# Shaping a nanobody against a DjlA N-terminal domain

The target is a co-chaperone DjlA N-terminal domain-containing protein from Cytophagales, and the binder is a nanobody of 118 residues. All structures here are computed, and the effects on binding are estimates that no experiment has tested.

Target sequence: MSENIVLVQALAELAYSIALADGELEEKEKKAFNQIIESELGKSAWTAKNRFAILEERITPNVEQSYKFAMFAIKMNKKDFSPAMKQKYINVIERIAASIEGLRNTEKTLIDRFKKEVEMI

Starting design: EVQLQASGGGLVQPGGSLRLSCAASGITSGIYAMSWYRQAPGKQREVVATIFYDGSTKYQDSVEGRFTISRDMAKNTVYLQMNSLKPEDTAVYFCNALVLGRGYGDYWGQGTQVTVSS

Folding the sequences together gives this model.
């Protein structure tokens, strides 16, 4: 994952929308996000973790607001958004959804929406 | 350098109205969101209203229906129309901008005092 800061912020917003899809974020979900982001993003992890924290602790956008920003940011930066990055984004949000038990249908619907819409970019 | 200039505070009676303004300058990248926060004596600073890049909004429950956040994109200025003011709304109000493409991207204006008293 490269140094396109806006795309890294888009991933954090996308991850936030998935994590929020079934209700409140709990500490275990935040820990899982941090671990997944570290493993997938390496040097860029700080940027994603920082954005996620601002969203969760201060701004608290709703699911649709956060998801729409992610798509907007990807569209704005599509020349930096490679097929490899697309697959990484899908892998990240699937791992986050798998770490959240209970309301998986909501997360699955949002992930399927992302997969469909990102192909149209 | 990014600078936020907040104004419009004052003293008003319960039930009255005020309009706050926050003009942003020095912003060379996009704005994710602009927000109004408030801090009453002895309390934590809390978000009151946010307007996002796409014009969508979010409000604290205690002010929804009474306060309206809006913006003038040409001037990078955000407004807070505060109606039906209550003594509980007394606080210093701060504006904030969260800017795209910066790691932290977080900028604050100086506060403006709002006092609701008979």
């Amino acid at each position: 994952m490269s140094e396109n800061i806006v795309l890294v912020q888009a991933l954090a917003e996308l991850a936030y929308s998935i994590a929020l899809a079934d209700g409140e974020l709990e500490e275990k979900e935040k820990k899982a996000f941090n671990q997944i982001i570290e493993s997938e993003l390496g040097k860029s992890a700080w940027t994603a973790k920082n954005r996620f924290a601002i969203l969760e602790e201060r701004i608290t956008p709703n699911v649709e607001q956060s998801y729409k920003f992610a798509m907007f940011a990807i569209k704005m930066n599509k020349k930096d958004f490679s097929p490899a990055m697309k697959q990484k984004y899908i892998n990240v949000i699937e791992r986050i959804a798998a770490s959240i038990e209970g309301l998986r249908n909501t997360e699955k619907t949002l992930i399927d929406r992302f997969k469909k819409e990102v192909e149209m970019i | 350098e990014v600078q936020l200039q907040a104004s419009g505070g004052g003293l008003v009676q319960p039930g009255g109205s005020l309009r706050l303004s926050c003009a942003a300058s020095g912003i060379t990248s996009g704005i994710y969101a602009m927000s109004w926060y408030r801090q009453a004596p002895g309390k934590q600073r809390e978000v009151v209203a946010t307007i996002f890049y796409d014009g969508s909004t979010k409000y604290q429950d205690s002010v929804e229906g009474r306060f309206t956040i809006s913006r003038d994109m040409a001037k990078n200025t955000v407004y807070l129309q505060m109606n039906s003011l209550k003594p509980e709304d007394t606080a210093v109000y701060f504006c904030n901008a969260l800017v795209l493409g910066r790691g932290y991207g977080d900028y604050w204006g100086q506060g403006t005092q709002v006092t609701v008293s008979s």

Residues are numbered sequentially along each chain, without an antibody numbering scheme.

The starting design sits against a mostly helical surface. In CDR1, Tyr32 packs against target Glu13, Leu55 and Phe69 and hydrogen bonds to Glu13. In CDR2, Phe52 covers target Ile59, Pro61 and Gln65, Tyr53 lies against target Phe69 and Phe72, and Lys58 hydrogen bonds to target Thr60. In CDR3, Leu98 and Tyr104 rest on target Ile54, while Asp106 forms a salt bridge with target Arg58. Framework residue Tyr37 hydrogen bonds to the same arginine.

Each step makes one replacement in the working design, the best so far, and is compared with it.

## 1. Leu98 to Met

Replacing Leu98 with Met in CDR3 is predicted to be very harmful. Leucine packs against target Ile54, and the longer methionine reaches target Arg51 and Ile59 as well. However, the binder's Tyr37 loses its hydrogen bond to target Arg58. The wider reach may come at the expense of the neighboring polar contacts, so leucine stays.

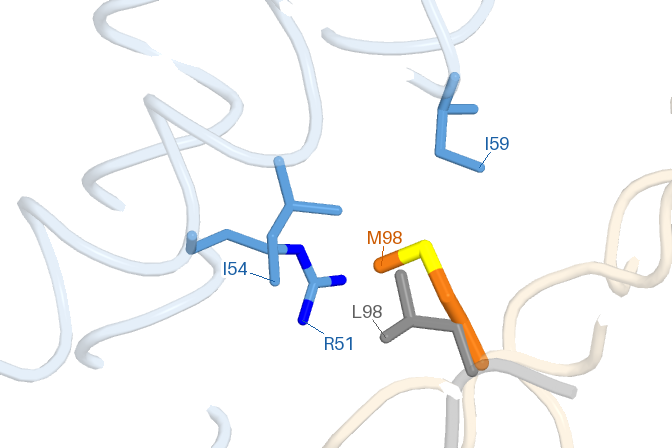
Leu98 to Met beside target Arg51, Ile54 and Ile59, with the old side chain gray, the new one orange and target residues blue. Dashes in these pictures mark polar contacts in a single prediction; only those that persist from model to model count as bonds in the text.

## 2. Leu98 to Ile

With Ile in place of Leu98, predicted binding is stronger. Packing shifts from target Ile54 to Ile59. Isoleucine is as large and as hydrophobic as leucine but branches closer to the backbone, a shape that may fit this patch better. Ile98 enters the working design.

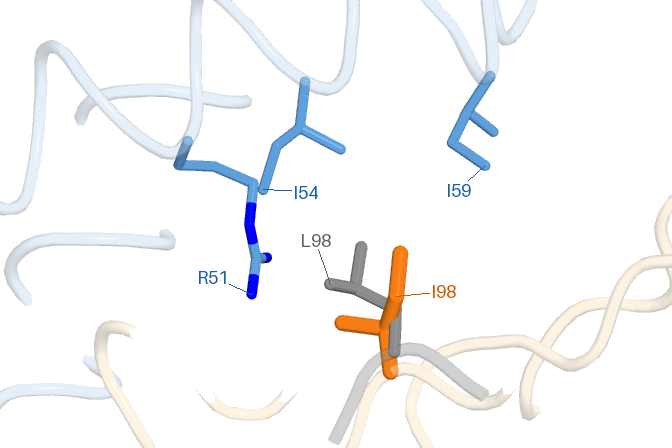
Leu98 to Ile, shown with target Arg51, Ile54 and Ile59.

## 3. Tyr53 to Arg

Changing Tyr53 to Arg in CDR2 gives a design predicted to bind far more weakly. Tyrosine packs against target Phe69 and Phe72 and hydrogen bonds to the backbone of target Lys68 and Phe69. The arginine variant has no reliable pose, so its contacts are unknown. A flexible, positive side chain is plausibly a poor substitute for a ring beside phenylalanines and a lysine.

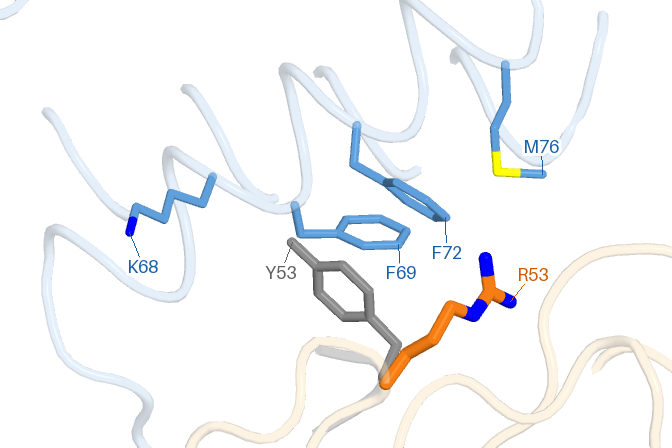
Tyr53 to Arg, overlaid on the earlier pose near target Lys68, Phe69, Phe72 and Met76.

## 4. Gly101 to Met

Predicted binding is much weaker when Gly101 in CDR3 becomes Met. Glycine only grazes target Ile5, Val6 and Gln9, and with methionine the binder cannot be placed with confidence. The loop may need glycine's backbone freedom, or there may be no room for a side chain.

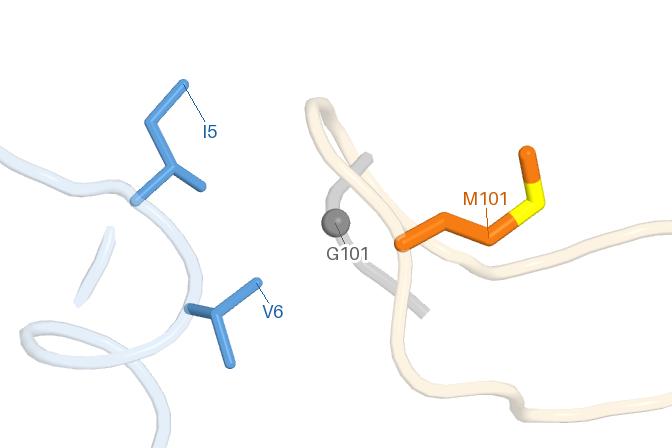
Gly101 to Met next to target Ile5 and Val6.

## 5. Tyr53 to Ile

The replacement of Tyr53 with Ile is predicted to be strongly harmful, and no dependable pose emerges. Isoleucine is hydrophobic, but it offers no flat ring to target Phe69 and Phe72 and no hydroxyl to the target backbone. Hydrophobicity alone seems insufficient here.

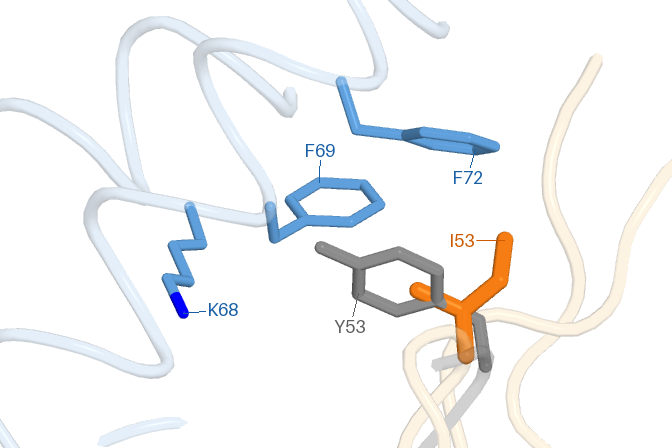
Tyr53 to Ile with target Lys68, Phe69 and Phe72.

## 6. Tyr32 to Phe

Turning Tyr32 into Phe in CDR1 yields a design predicted to bind more tightly. Removing the hydroxyl gives up the hydrogen bond to target Glu13, but the ring still packs against Glu13, Leu55 and Phe69 and now meets target Pro61.

The surrounding contacts also shift. The binder's Asn96 gains a hydrogen bond to target Arg58, and Ile98 gains packing on target Arg51. Tyr53 now packs against target Lys68, while losing its bond to that residue's backbone and its contact with Phe72. The backbone of binder Thr57 releases target Gln65.

A plain ring may settle more easily into this largely nonpolar site, although any of these shifts could contribute. Phe32 joins Ile98 in the working design.

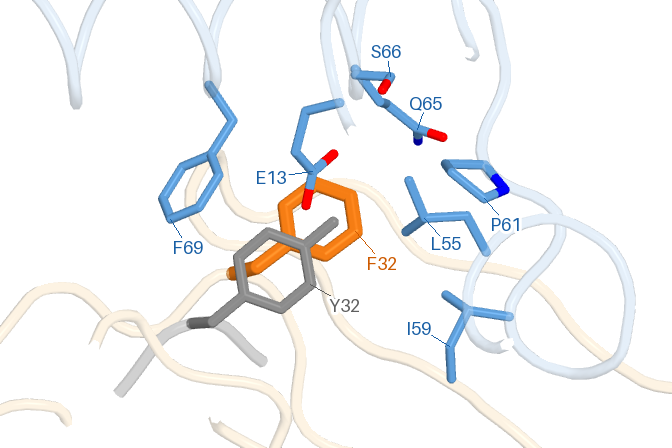
Tyr32 to Phe among target Glu13, Leu55, Ile59, Pro61, Gln65, Ser66 and Phe69.

## 7. Tyr53 to Asp

With Tyr53 changed to Asp, the design is predicted to bind much more weakly. At this stage tyrosine packs against target Lys68 and Phe69 and hydrogen bonds to the Phe69 backbone. Aspartate could in principle pair with the lysine, yet the model finds no convincing pose. Together with arginine and isoleucine, this suggests that the site wants an aromatic ring.

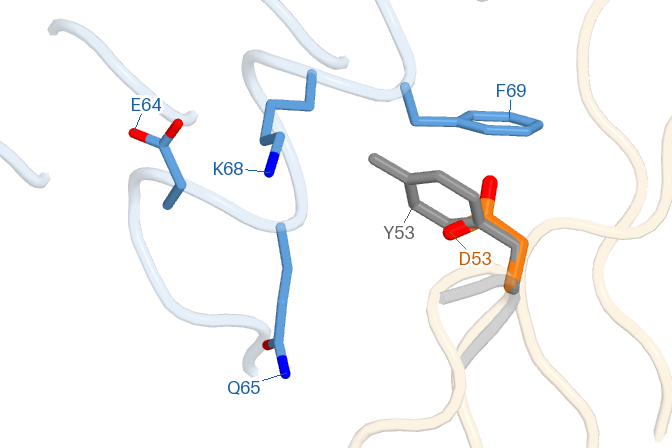
Tyr53 to Asp, superimposed on the earlier pose near target Glu64, Gln65, Lys68 and Phe69.

## 8. Val99 to Ile

Exchanging Val99 for Ile in CDR3 is predicted to be harmless, with binding about the same. Both residues hydrogen bond to target Arg51 through their own backbone, so the extra carbon probably has little to do at the interface. The working design keeps valine.

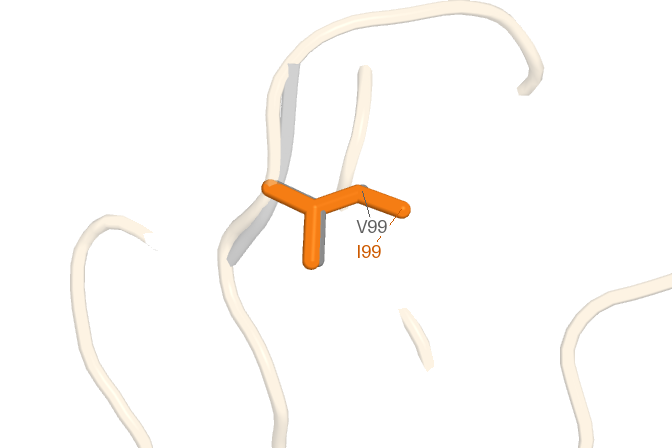
Close-up of Val99 to Ile, with no target residue near enough to be drawn.

## 9. Gly101 to Val

Putting Val in place of Gly101 makes predicted binding far weaker. In the working design, the glycine backbone now hydrogen bonds to target Gln9. Valine merely brushes target Val6 and Gln9, and the binder's Gly103 bonds to Gln9 instead. Binder Phe32 also loses its packing on target Glu13, and Ile98 its packing on target Arg51. As may be true of methionine, a side chain here seems to disturb how the loop sits.

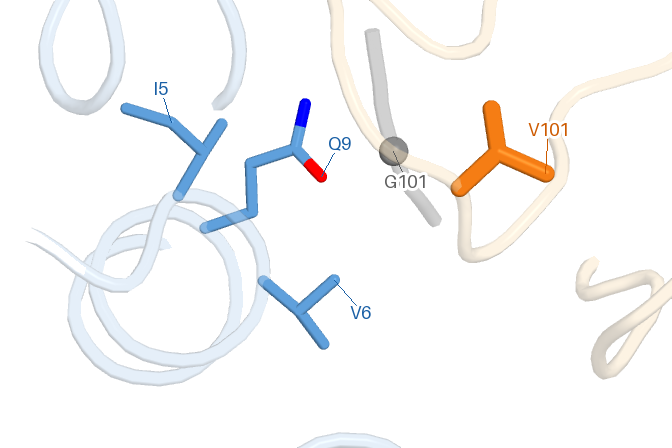
Gly101 to Val alongside target Ile5, Val6 and Gln9.

## 10. Thr50 to Leu

Thr50 to Leu, in CDR2, is predicted to be very harmful. Threonine makes only slight contact with target Ile59, and the leucine variant has no trustworthy pose. That slight contact does not explain so large a loss, though a bigger side chain might crowd the interface.

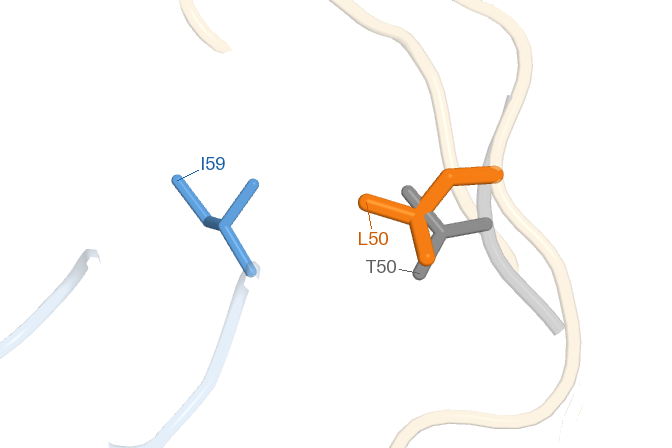
Thr50 to Leu near target Ile59.

## 11. Phe52 to Gly

When Phe52 in CDR2 is cut back to Gly, predicted binding is much weaker. The ring covers target Ile59, Pro61 and Gln65, and without it the binder's position becomes uncertain. Glycine probably leaves this surface uncovered and may also loosen the loop.

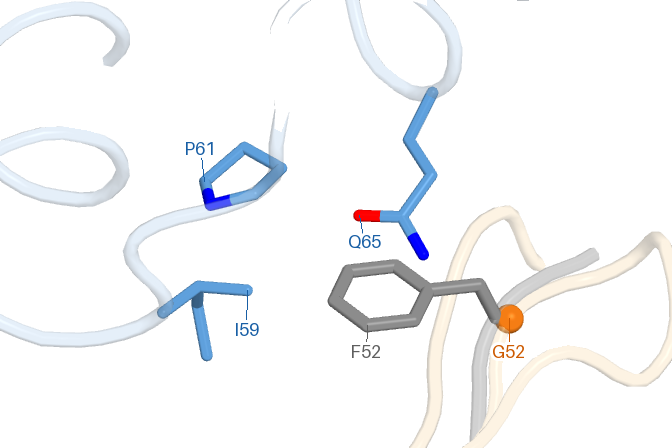
Phe52 to Gly, placed on the earlier pose with target Ile59, Pro61 and Gln65.

## 12. Asp106 to Leu

A design with Leu in place of Asp106 in CDR3 is predicted to bind far more weakly. Aspartate forms the salt bridge with target Arg58 and by now also packs against target Ile54. Leucine might suit Ile54 but cannot balance the arginine's charge, a likely reason that no reliable pose is found.

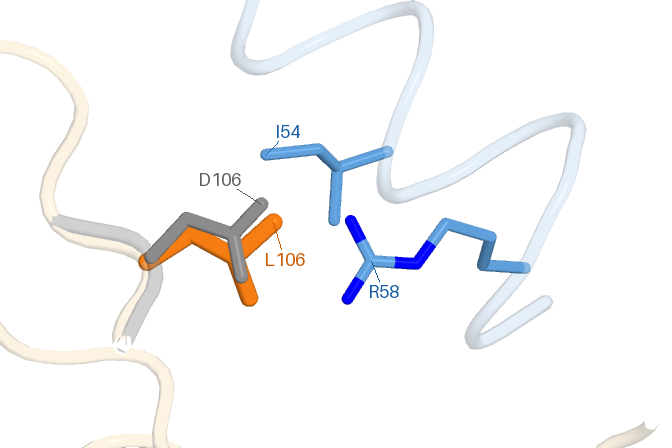
Asp106 to Leu, overlaid on the earlier pose beside target Ile54 and Arg58.

## 13. Phe32 to Ile

Replacing Phe32 with Ile is predicted to be strongly harmful. The ring spans target Glu13, Leu55, Pro61 and Phe69, whereas the isoleucine variant cannot be confidently positioned. Both tyrosine and phenylalanine fit here, so the site probably needs the breadth of an aromatic ring.

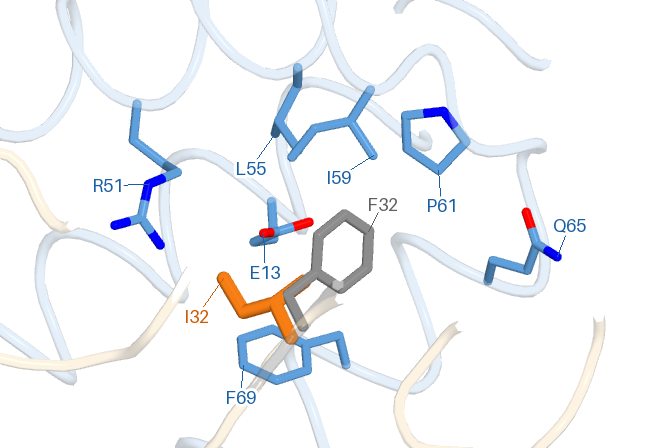
Phe32 to Ile amid target Glu13, Arg51, Leu55, Ile59, Pro61, Gln65 and Phe69.

## 14. Asn96 to Leu

Predicted binding is far weaker after Asn96 in CDR3 becomes Leu. Asparagine hydrogen bonds to target Arg58, while leucine makes no consistent contact with the target. The binder's Tyr37 switches its hydrogen bond from the arginine's side chain to its backbone. Binder Ile98 and Leu100 lose their packing on target Arg51 and Ala73, respectively.

Tyr53 recovers its contacts with target Phe72 and the Lys68 backbone, but this evidently does not compensate. Arg58 appears to need polar partners around it.

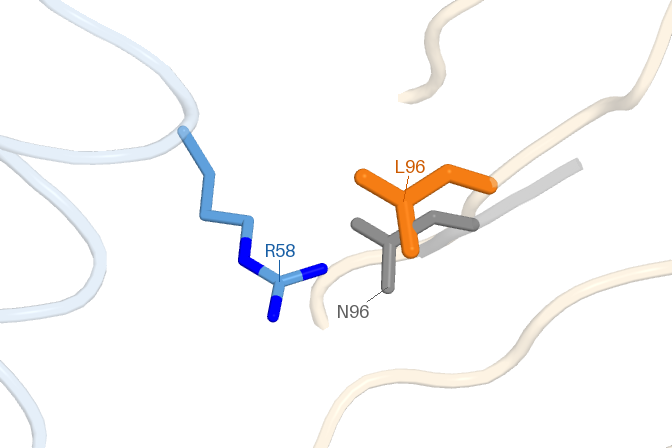
Asn96 to Leu with target Arg58.

## 15. Gly105 to Leu

Changing Gly105 to Leu in CDR3 is predicted to be very harmful. Glycine has only glancing contact with target Gln9 and Arg51, and the variant gives no credible pose. The contacts offer little explanation, but leucine may be too bulky or may restrict the bend of the loop.

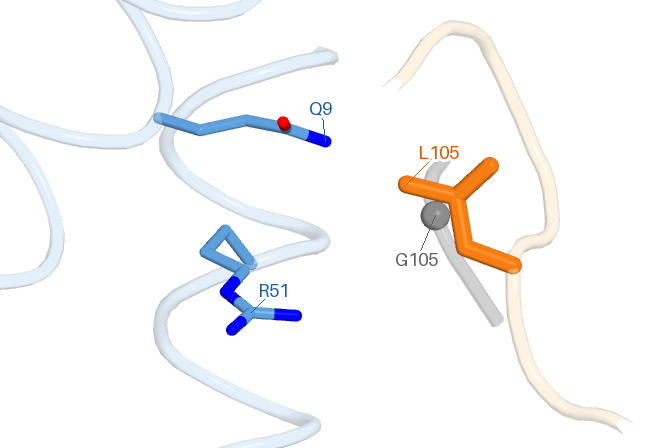
Gly105 to Leu near target Gln9 and Arg51.

## 16. Lys58 to Gln

With Lys58 in CDR2 replaced by Gln, the binder is predicted to bind much more weakly. Lysine hydrogen bonds to both the side chain and the backbone of target Thr60. Glutamine can also donate hydrogen bonds, yet its variant's pose is unresolved. Lysine's reach or positive charge may be what matters.

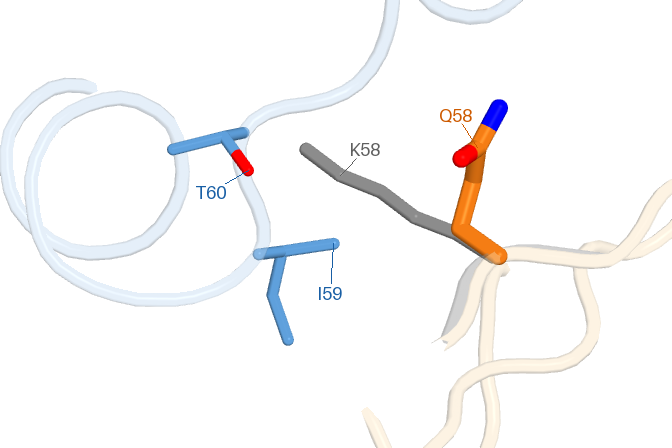
Lys58 to Gln, superimposed on the earlier pose by target Ile59 and Thr60.

## 17. Lys58 to Leu

Lys58 to Leu also leaves predicted binding far weaker, again without a dependable pose. Leucine's side chain cannot hydrogen bond to target Thr60, and the nearby target Ile59 apparently offers no adequate substitute. Both replacements at this position point to a need for a long, charged donor.

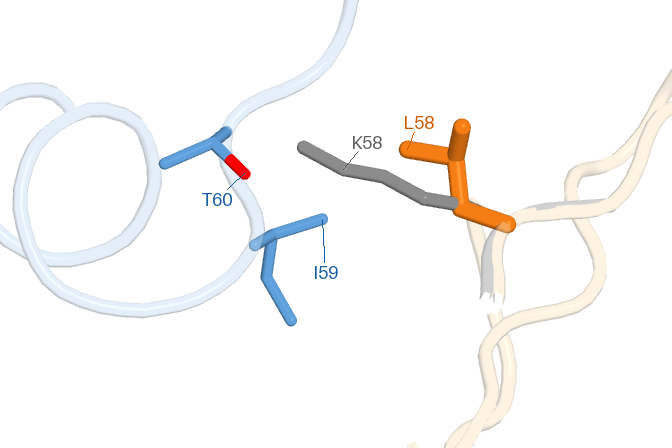
Lys58 to Leu, set on the earlier pose with target Ile59 and Thr60.

## 18. Ile98 to Thr

Substituting Thr for Ile98 is predicted to be strongly harmful. In the working design, isoleucine now packs against target Arg51, Ile54 and Ile59, and the smaller, polar threonine keeps only Ile59. Binder Phe32 gains contact with target Ile59, but Tyr37 loses its hydrogen bond to target Arg58, as it does with methionine here. Threonine branches like isoleucine, so the position seems to need the right nonpolar bulk as well as the right shape.

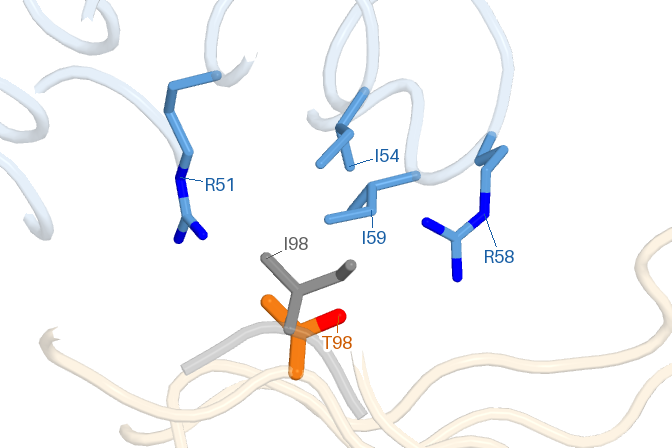
Ile98 to Thr, shown with target Arg51, Ile54, Arg58 and Ile59.

## The resulting design

The best design overall carries Leu98 to Ile and Tyr32 to Phe. It is predicted to bind more tightly than the starting design, and its interface is modeled with confidence.

Final design: EVQLQASGGGLVQPGGSLRLSCAASGITSGIFAMSWYRQAPGKQREVVATIFYDGSTKYQDSVEGRFTISRDMAKNTVYLQMNSLKPEDTAVYFCNAIVLGRGYGDYWGQGTQVTVSS

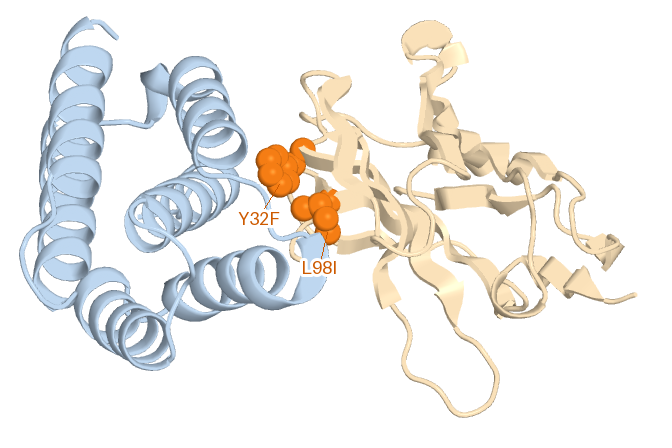
The whole final complex, with the target pale blue, the binder pale orange and the side chains that differ from the start as orange spheres.

## What this target wants from a binder

The predictions favor aromatic rings over the surface formed by target Leu55, Ile59, Pro61 and Phe69. The binder supplies them with Phe32, Phe52 and Tyr53, and at position 32 the plain ring is preferred to tyrosine. Against target Arg51, Ile54 and Ile59, binder position 98 does best with the compact, hydrophobic isoleucine.

They also favor specific polar partners. Target Arg58 is held by the binder's Asp106, Asn96 and Tyr37, and target Thr60 by the binder's Lys58.

The changes to avoid, on these predictions, are removing the rings, trading Asp106, Asn96 or Lys58 for leucine, shortening Lys58 to glutamine, and putting methionine or threonine at position 98. Added bulk is also disfavored at binder Thr50, Gly101 and Gly105, however little their side chains seem to contribute. Binder position 99, which meets the target through its backbone, accepts either valine or isoleucine.